Designing a minibinder against bacterial thymidine kinase

Target, bacterial thymidine kinase: MFSGKSEELIRRVRRAQIARQRVQVFKPALDDRYSRHLVASHDGSRLDAIPLHRSAEILEQLGEGVTVVAVDEAQFLDDRLPEIVQELADRGVRMVAAGLDMDFRGEPFGPMPRLLALAESVDKLQAICMVCGAPASRTQRLVNGEPAHYSDPIILVGAREVYEARCREHHVVPGKPQSTQPTQPTQSNDKRG

Starting minibinder, the first reference: RTLYEEGMEEFNQLQVLAQQLKDKFGSDDAIEFVEGYKKDLNDPDGLKYMKALKEEFEEMLANGSPSDFEAIMRDLLQLKGIDIPVSQ

Predicted structure:
């Protein structure tokens, strides 16, 4: 249903293993209650991953001889992630970071914008809009079948939220600020001359 | 059947597929990559990875475009740096 970014991370890790690289995989630590409430995907793809509470733990837990580091769900990690990724890349470690560039509101998600700016390669994985079948560029959050409000927490507690792919036209975020007027009406436009 | 004999069978099949990829896409990359498996013929992880590589090569021969081939070989050749498969 979704864009398959974790599947793509798994494929890249498996290809690195095929190339005989020593790979470590990390992911943000999640509430164990959520782990027990998540239905395992029927795709069958799984990797062992080291859970992180802080990005700095990547450096603390890096194994001897590791030449490839993969980070899943990078959008949930803290703002130190980009500098840590860059430090490892400067050491010659291949870094693979998978995640969402925008949250359900269509706003930048955690450290992802800075990671995208630093990357040598960015592959945009396009899902299909669940409403119209066009290429999707947004993540729609639905709570009890209704679009989530802009002010709702980025991380929800509960198993009732559902995410689906949407295009720009069919992405709905009630309460999202929009403006069709200048925000500073006293500001002069003469300096663009 | 010994692990070495299974490894050798997979290795030989990979060499055939790599030549087919060269014929289709005009690049030696797959042949050169497969040669690295000579040292893993008696290794259970090596056998597992050769079988996985065989599936990748078969899919590429059946359905791959030149750009698909280039992307997969880039992954297999381990280009350094920061790669971000991003969704949306």
């Amino acid at each position: 249903m979704f864009s398959g970014k974790s599947e793509e991370l798994i494929r890249r890790v498996r290809r690195a293993q095929i190339a005989r690289q020593r790979v470590q995989v990390f992911k943000p630590a999640l509430d164990d209650r959520y782990s027990r409430h998540l239905v395992a995907s029927h795709d069958g793809s799984r990797l062992d991953a080291i859970p992180l509470h802080r990005s700095a733990e990547i450096l603390e837990q890096l194994g001897e001889g590791v030449t490839v580091v993969a980070v899943d769900e990078a959008q949930f990690l803290d703002d130190r992630l980009p500098e840590i990724v860059q430090e490892l890349a400067d050491r010659g470690v291949r870094m693979v970071a998978a995640g969402l560039d925008m949250d359900f509101r269509g706003e930048p998600f955690g450290p992802m914008p800075r990671l995208l700016a630093l990357a040598e390669s960015v592959d945009k994985l396009q899902a299909i809009c669940m409403v119209c079948g066009a290429p999707a560029s947004r993540t729609q959050r639905l709570v009890n079948g209704e679009p989530a409000h802009y002010s709702d927490p980025i991380i929800l507690v509960g198993a009732r939220e559902v995410y689906e792919a949407r295009c720009r036209e069919h992405h709905v975020v009630p309460g999202k600020p929009q403006s069709t007027q200048p925000t500073q009406p006293t500001q002069s436009n003469d300096k663009r001359g | 059947r010994t692990l070495y004999e299974e490894g050798m069978e997979e290795f030989n099949q990979l060499q055939v597929l790599a030549q087919q990829l060269k014929d289709k896409f005009g690049s030696d990359d797959a042949i050169e990559f497969v040669e690295g498996y000579k040292k893993d013929l008696n290794d259970p992880d090596g056998l597992k990875y050769m079988k996985a590589l065989k599936e990748e090569f078969e899919e590429m021969l059946a359905n791959g475009s030149p750009s698909d081939f280039e992307a997969i070989m880039r992954d297999l050749l381990q280009l350094k740096g920061i790669d971000i498969p991003v969704s949306q």

All structures and outcomes here are computed predictions, with no experimental confirmation.

Design 1. With Phe33Leu/Ser87Leu present, the binder's hold on the target is predicted to loosen greatly. In the reference, Phe33 in the binder's second helix rests against target Ile18 and Ala19. Ser87, in the binder's C-terminal strand, lies against target Lys5 and forms a backbone hydrogen bond with target Gly99. Leucine may cover the first site less well than an aromatic ring, or crowd the second. The variant cannot be placed reliably on the target, and neither edit can be blamed alone.

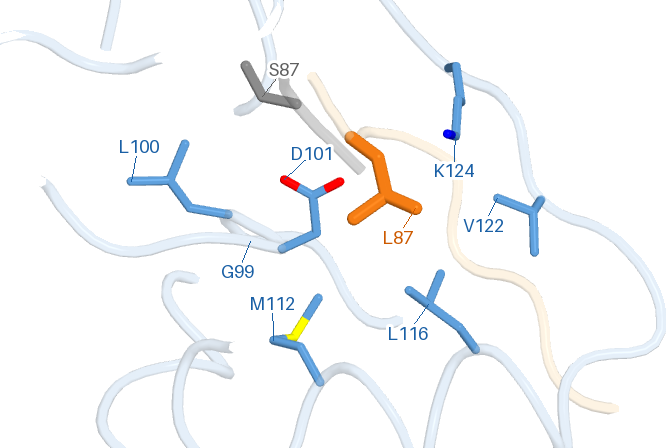
Ser87Leu near target Gly99, Leu100 and Asp101, with the old side chain in gray, the new one in orange and target residues in blue. The close-ups each come from a single predicted structure, whose polar contacts are dashed; some don't hold up in repeat predictions, and the text doesn't count them.

Design 2. If the binder is given Asp40Leu, it is expected to bind about as well as the reference. Asp40, in the binder's second helix, forms a salt bridge with target Arg20, and leucine instead leans against that residue. Arginine has a hydrocarbon stem beneath its charged tip, so nonpolar contact may make up for the lost charge pair. The edit is not kept.

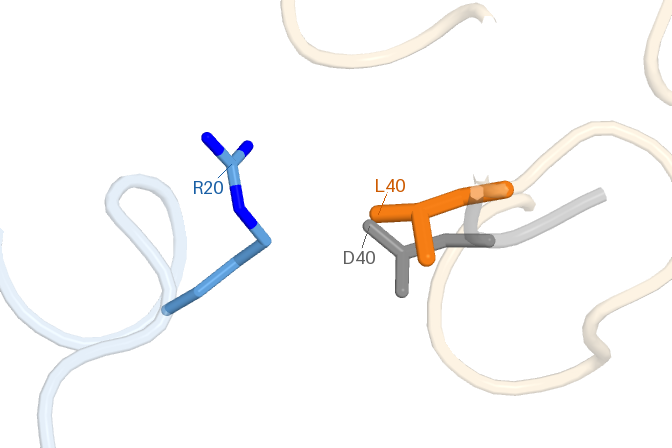
Asp40Leu beside target Arg20.

Design 3. Grafting Val86Asn onto the reference loosens its predicted grip on the target. Val86 of the binder's strand touches target Asp101, Leu116 and Lys124, while its backbone pairs with target Asp123 and Leu125. The variant yields no dependable bound arrangement. Asparagine is polar and less inclined to form a strand than the β-branched valine, so both the side-chain fit and the backbone pairing may suffer.

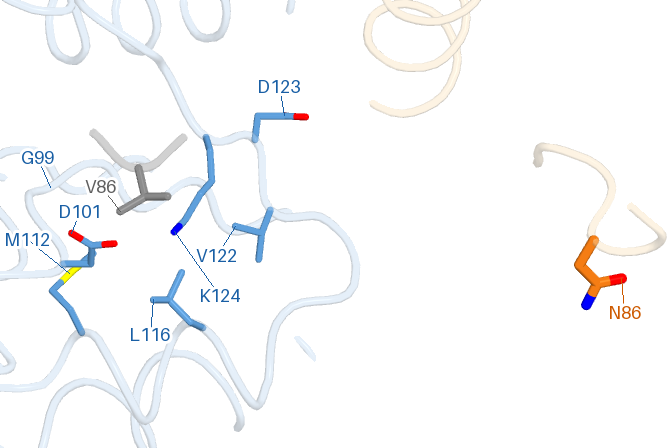
Val86Asn, laid onto the reference pose, near target Asp101, Leu116, Asp123 and Lys124.

Design 4. For the binder carrying Leu76Val, the modelled association with the target is disfavored relative to the reference. Leu76 extends from the binder's fourth helix to target Arg15 and Ile18. Where valine would sit is uncertain, because the complex is not predicted with confidence. It is still hydrophobic, but shorter and less suited to a helix, which suggests that reach and shape matter here.

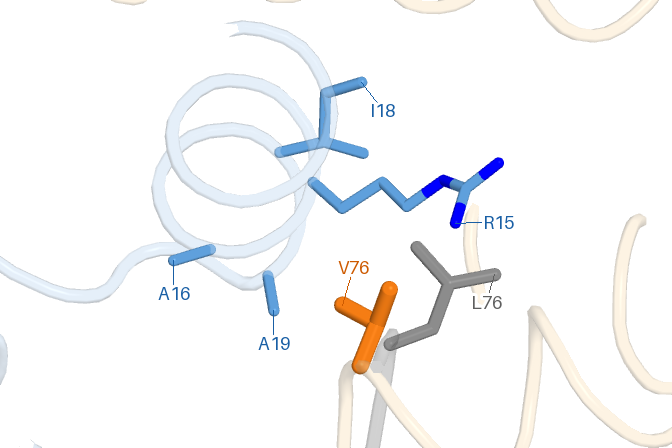
Leu76Val facing target Arg15, Ala16, Ile18 and Ala19.

Design 5. The edit Gln88Glu weakens predicted affinity for the target. Gln88, the binder's last residue, lies against target Ser137 and Arg138. Glutamate gives up both and touches target Lys124 instead, without forming a salt bridge. The two side chains are almost the same shape, so the added charge probably draws the tail away from a site that suits a neutral amide.

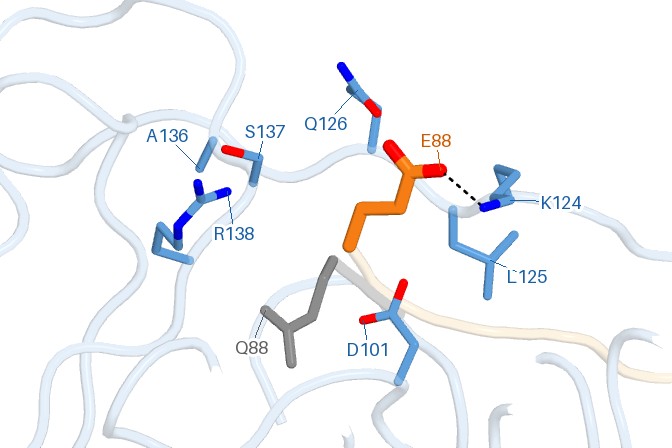
Gln88Glu near target Lys124, Ser137 and Arg138.

Design 6. With Tyr49Lys present, the binder's hold on the target is predicted to stay about the same. Tyr49, in the binder's third helix, contacts target Gln17 and Ile18, and lysine keeps both partners. Its long carbon chain apparently stands in for the ring, so this position does not seem to need an aromatic residue. The starting design remains the reference.

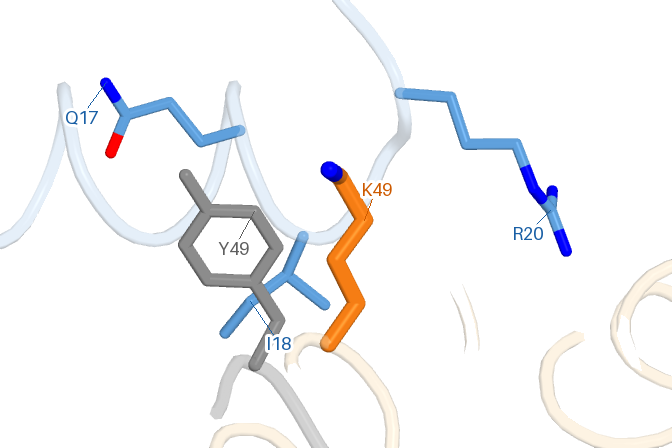
Tyr49Lys beside target Gln17, Ile18 and Arg20.

Design 7. If the binder is given Ile82Val, it is expected to bind the target less well. Ile82 begins the binder's strand and sits in a hydrophobic pocket formed by target Val85, Ala89, Met95, Leu118 and Ala119. Valine preserves the backbone hydrogen bonds to target Glu120 and Ser121 but no longer reaches target Ala89 or Leu118. Contacts also shift in the preceding binder loop. The likely lesson is that removing a single carbon leaves this pocket underfilled.

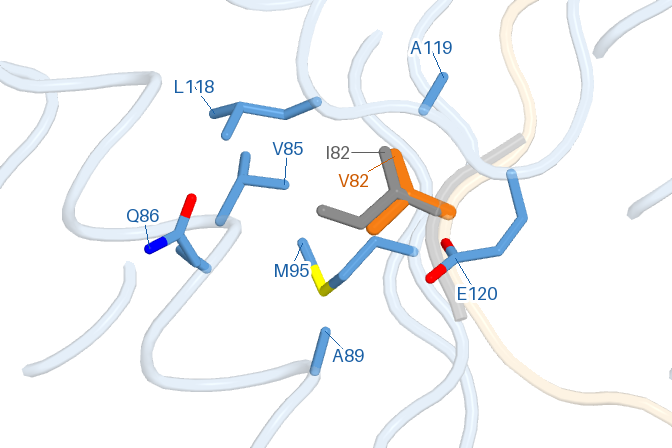
Ile82Val among target Val85, Ala89, Met95, Leu118 and Ala119.

Design 8. Grafting Asp83Gln onto the reference loosens its computed grip on the target. In the binder's strand, Asp83 makes a salt bridge with target Arg94 and backbone hydrogen bonds with target Met95 and Ala97. Glutamine is longer and uncharged, so it cannot form that bridge. The charge pair may help hold the strand in place, although the variant's position is too uncertain to confirm this.

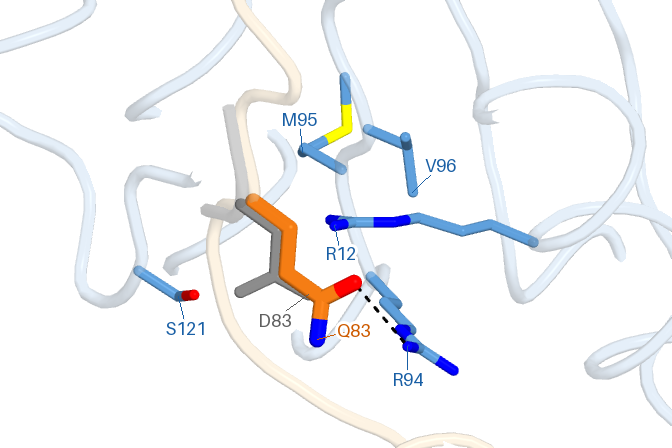
Asp83Gln near target Arg12, Arg94, Met95 and Val96.

Design 9. For the binder carrying Tyr37Val/Tyr49Phe, the predicted association is strongly disfavored relative to the reference. Tyr37, in the binder's second helix, hydrogen bonds to the backbone of target Ile18, and binder Tyr49 rests on target Gln17 and Ile18. Valine removes both ring and hydroxyl from the first position, while phenylalanine removes only the hydroxyl from the second. No trustworthy complex emerges, so contacts cannot explain the loss or divide it between the edits.

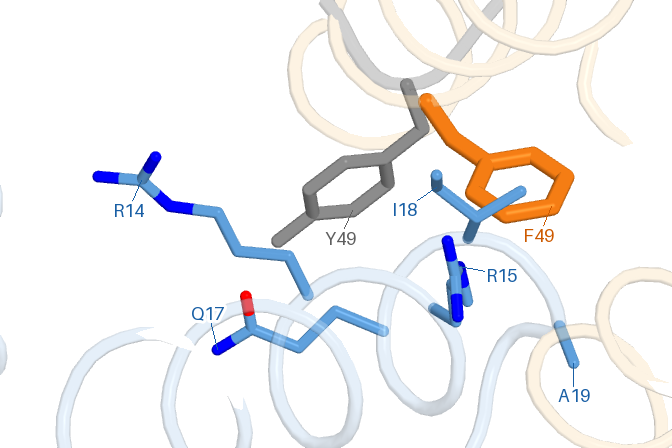
Tyr49Phe, laid onto the reference pose, near target Gln17 and Ile18.

Design 10. The edit Pro85Ile improves predicted affinity for the target. Pro85, midway along the binder's strand, touches target Glu8, Arg12, Val96 and Ala98, but proline has no backbone NH to donate and fits strands poorly. Isoleucine forms backbone hydrogen bonds with target Ala97 and Gly99, and trades the contact with target Val96 for target Lys5, Leu9 and Leu125. Binder Ser87 also gains a hydrogen bond to target Lys5. More continuous strand pairing and fuller packing probably both contribute. This design becomes the reference.

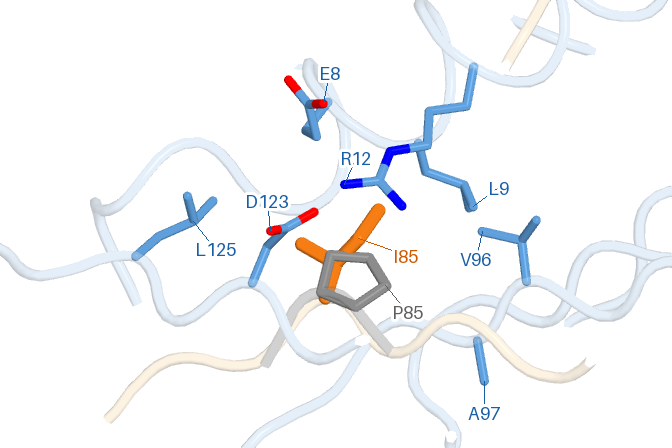
Pro85Ile among target Glu8, Leu9, Arg12, Ala97 and Leu125.

Design 11. With Tyr49Arg/Ile85Val present, the binder's predicted hold on the target is essentially unchanged. Arginine at binder position 49 keeps the contacts that tyrosine now makes with target Gln17, Ile18 and Arg20, though it brings a positive charge close to the last. Valine at binder position 85 loses target Leu9 but retains the backbone bonds to target Ala97 and Gly99. Unless the edits offset each other, this suggests that strand pairing matters more there than isoleucine's extra carbon. Design 10 remains the reference.

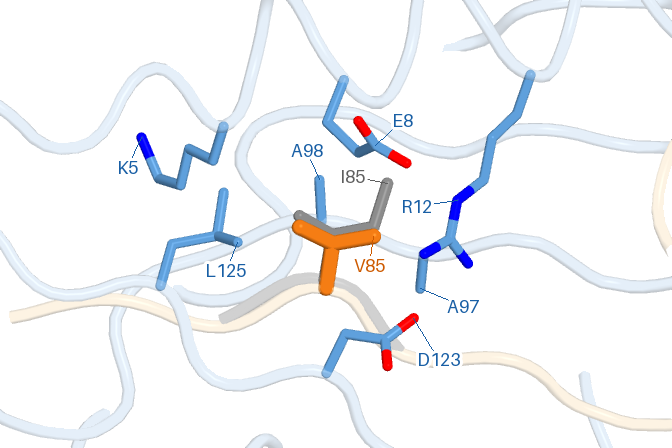
Ile85Val near target Lys5, Glu8, Arg12, Ala98 and Leu125.

Design 12. If the binder is given Leu76Asp, it is expected to bind far worse. Leucine's contacts with target Arg15 and Ile18 disappear, and aspartate only grazes target Arg94. Neighboring binder Asp75 loses its salt bridge to target Arg15, and binder Gln78 parts from target Gln21. A short, charged side chain seems to unseat this part of the fourth helix. Together with design 4, this points to a need for a nonpolar residue of sufficient length.

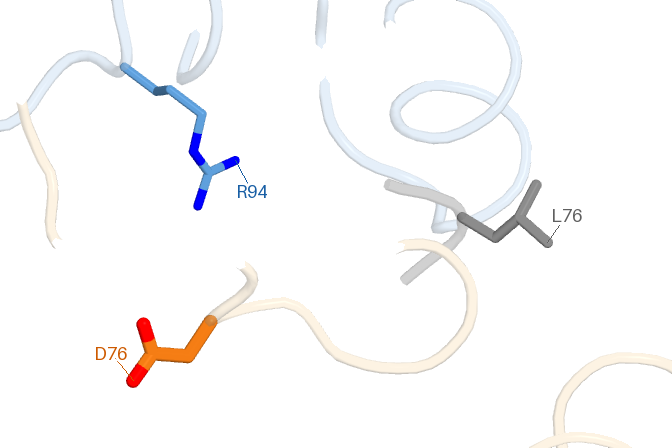
Leu76Asp near target Arg94, with the reference binder laid onto the new pose.

Design 13. Grafting Tyr49Arg/Gln78Asn onto the reference improves its modelled grip on the target. In the loop leading into the binder's strand, Gln78 simply touches target Gln21, whereas the shorter asparagine also hydrogen bonds to it. Binder Arg49 leaves target Gln17 but stays against target Ile18 and Arg20, despite sharing the latter's charge. Binder Glu56 also settles against target Arg15. The new hydrogen bond is a plausible contributor, but neither edit is tested alone. Both are carried forward in the new reference.

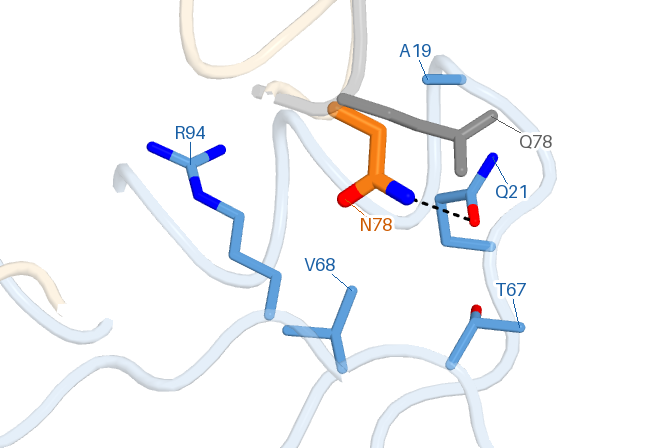
Gln78Asn near target Ala19, Gln21 and Arg94.

Design 14. For the binder carrying Ile72Met, the computed association with the target is favored over the reference. Both side chains extend from the binder's fourth helix to target Arg15, so the contacts do not explain the gain. Methionine is flexible, unbranched and well suited to helices, and it may lie more comfortably along the arginine. This design becomes the reference.

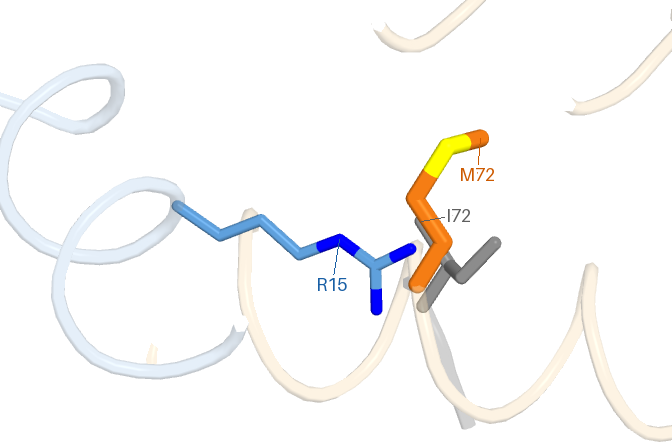
Ile72Met beside target Arg15.

Design 15. The edit Asp45Glu leaves predicted affinity about where it is. Position 45, in the binder's third helix, makes no persistent contact with the target as either residue. Elsewhere, binder Ile82 loses touch with target Met95 at no evident cost. A neutral result is reasonable for an edit that preserves charge away from the interface, and it is not kept.

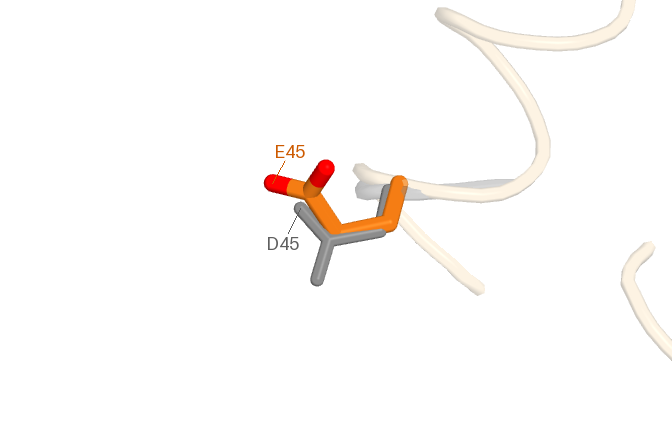
Asp45Glu, with no target residue close enough to be drawn.

Design 16. With Ile84Glu present, the binder's hold on the target is predicted to loosen. Ile84 points from the binder's strand into a nonpolar patch of target Leu115, Leu116 and Ala119. Glutamate keeps the strand's bonds to target Ser121 and Asp123, exchanges target Ala119 for Met112, and hydrogen bonds to the backbone of target Leu116. Meanwhile, binder Ile82 and Val86 lose target Met95 and Asp101, respectively. The cost of taking a charge out of water probably outweighs the added hydrogen bond.

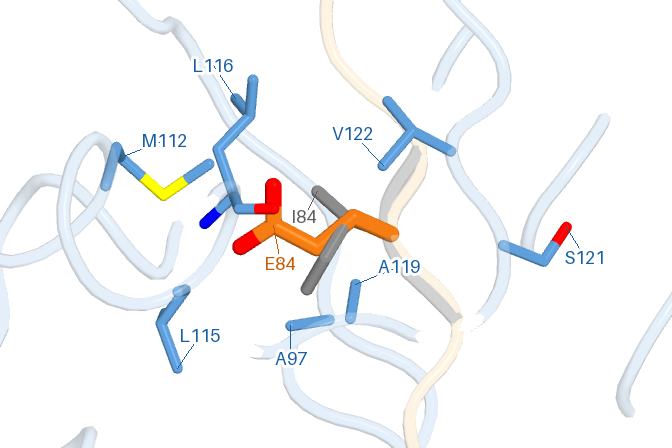
Ile84Glu among target Met112, Leu115, Leu116 and Ala119.

Design 17. If the binder is given Tyr37His, it is expected to bind much as the reference does. Tyrosine's hydrogen bond to the backbone of target Ile18 is lost, and histidine makes only a glancing contact with that residue. The bond therefore seems dispensable in this setting, which cautions against blaming its loss for the outcome of design 9. Design 14 remains the reference.

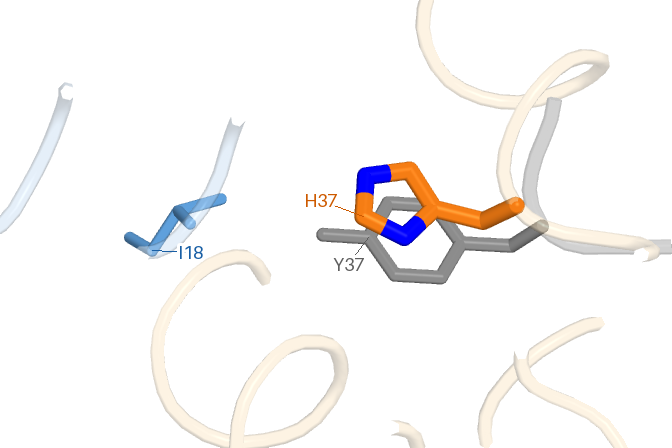
Tyr37His beside target Ile18.

Design 18. Grafting Arg49Pro/Met72Ile onto the reference loosens its predicted grip on the target. Binder Pro49 still meets target Ile18 and Arg20, and binder Ile72 still meets target Arg15. The like-charge pairing at position 49 disappears, and binder Asp43 gains a salt bridge with target Arg20, so the contacts offer no clear reason for the decline. Met72Ile reverses the favorable edit of design 14, and proline may disturb the third helix, but their shares cannot be separated.

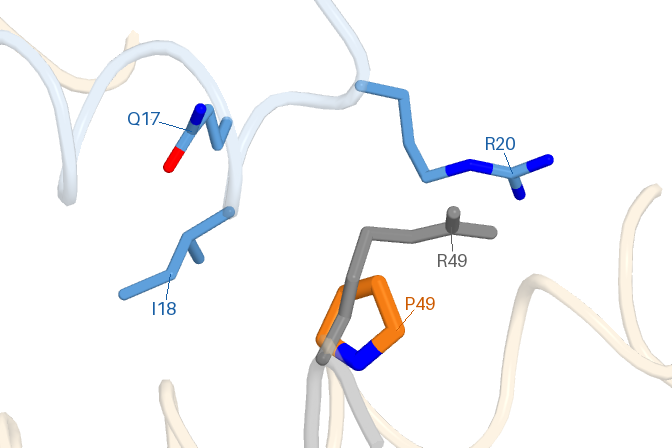
Arg49Pro near target Gln17, Ile18 and Arg20.

The best design overall is design 14, which carries Tyr49Arg/Ile72Met/Gln78Asn/Pro85Ile. It is predicted to bind far better than the starting minibinder, and its interface is modelled with confidence.

Final sequence: RTLYEEGMEEFNQLQVLAQQLKDKFGSDDAIEFVEGYKKDLNDPDGLKRMKALKEEFEEMLANGSPSDFEAMMRDLLNLKGIDIIVSQ

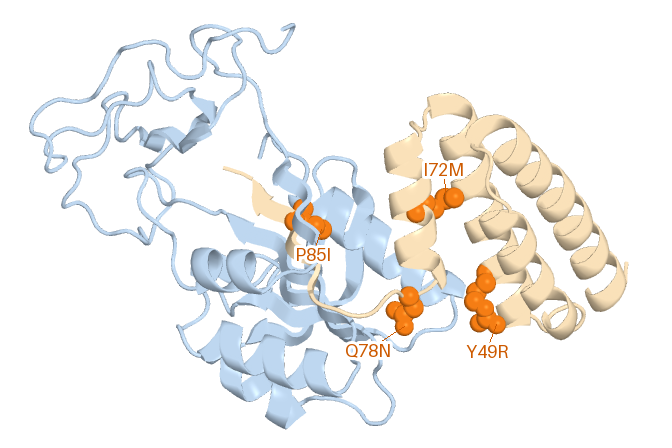
The whole final complex, with the target in pale blue, the binder in pale orange and the side chains that differ from the start as orange spheres.

The predictions favor a binder whose strand, at positions 82 to 87, pairs with the target backbone on both sides, along target Met95 to Asp101 and Glu120 to Leu125. That strand does best with β-branched hydrophobic residues: isoleucine to fill the pocket at 82, isoleucine at 84, isoleucine or probably valine at 85, and valine at 86. Aspartate is preferred at binder position 83, where it pairs with target Arg12 and Arg94 in the final complex, and neutral glutamine at 88. Binder Ser87 adds hydrogen bonds to target Ser3 and Lys5, though it is never tested alone.

The predictions also favor helices that cover target Arg15 and Ile18, with leucine at binder position 76 and methionine at 72. Asparagine at binder position 78, reaching target Gln21, is favored in combination with arginine at 49. Binder positions 40, 45 and 49 tolerate some variation, and 37 accepts histidine. The changes to avoid in the binder are proline within the strand, shorter side chains at 76 or 82, charged or polar residues at 76, 84 or 86, loss of the negative charge at 83, and a negative side chain at 88. The pairs Phe33Leu/Ser87Leu and Tyr37Val/Tyr49Phe are also strongly disfavored, so keeping rings at 33 and 37 and a small polar residue at 87 is the cautious choice.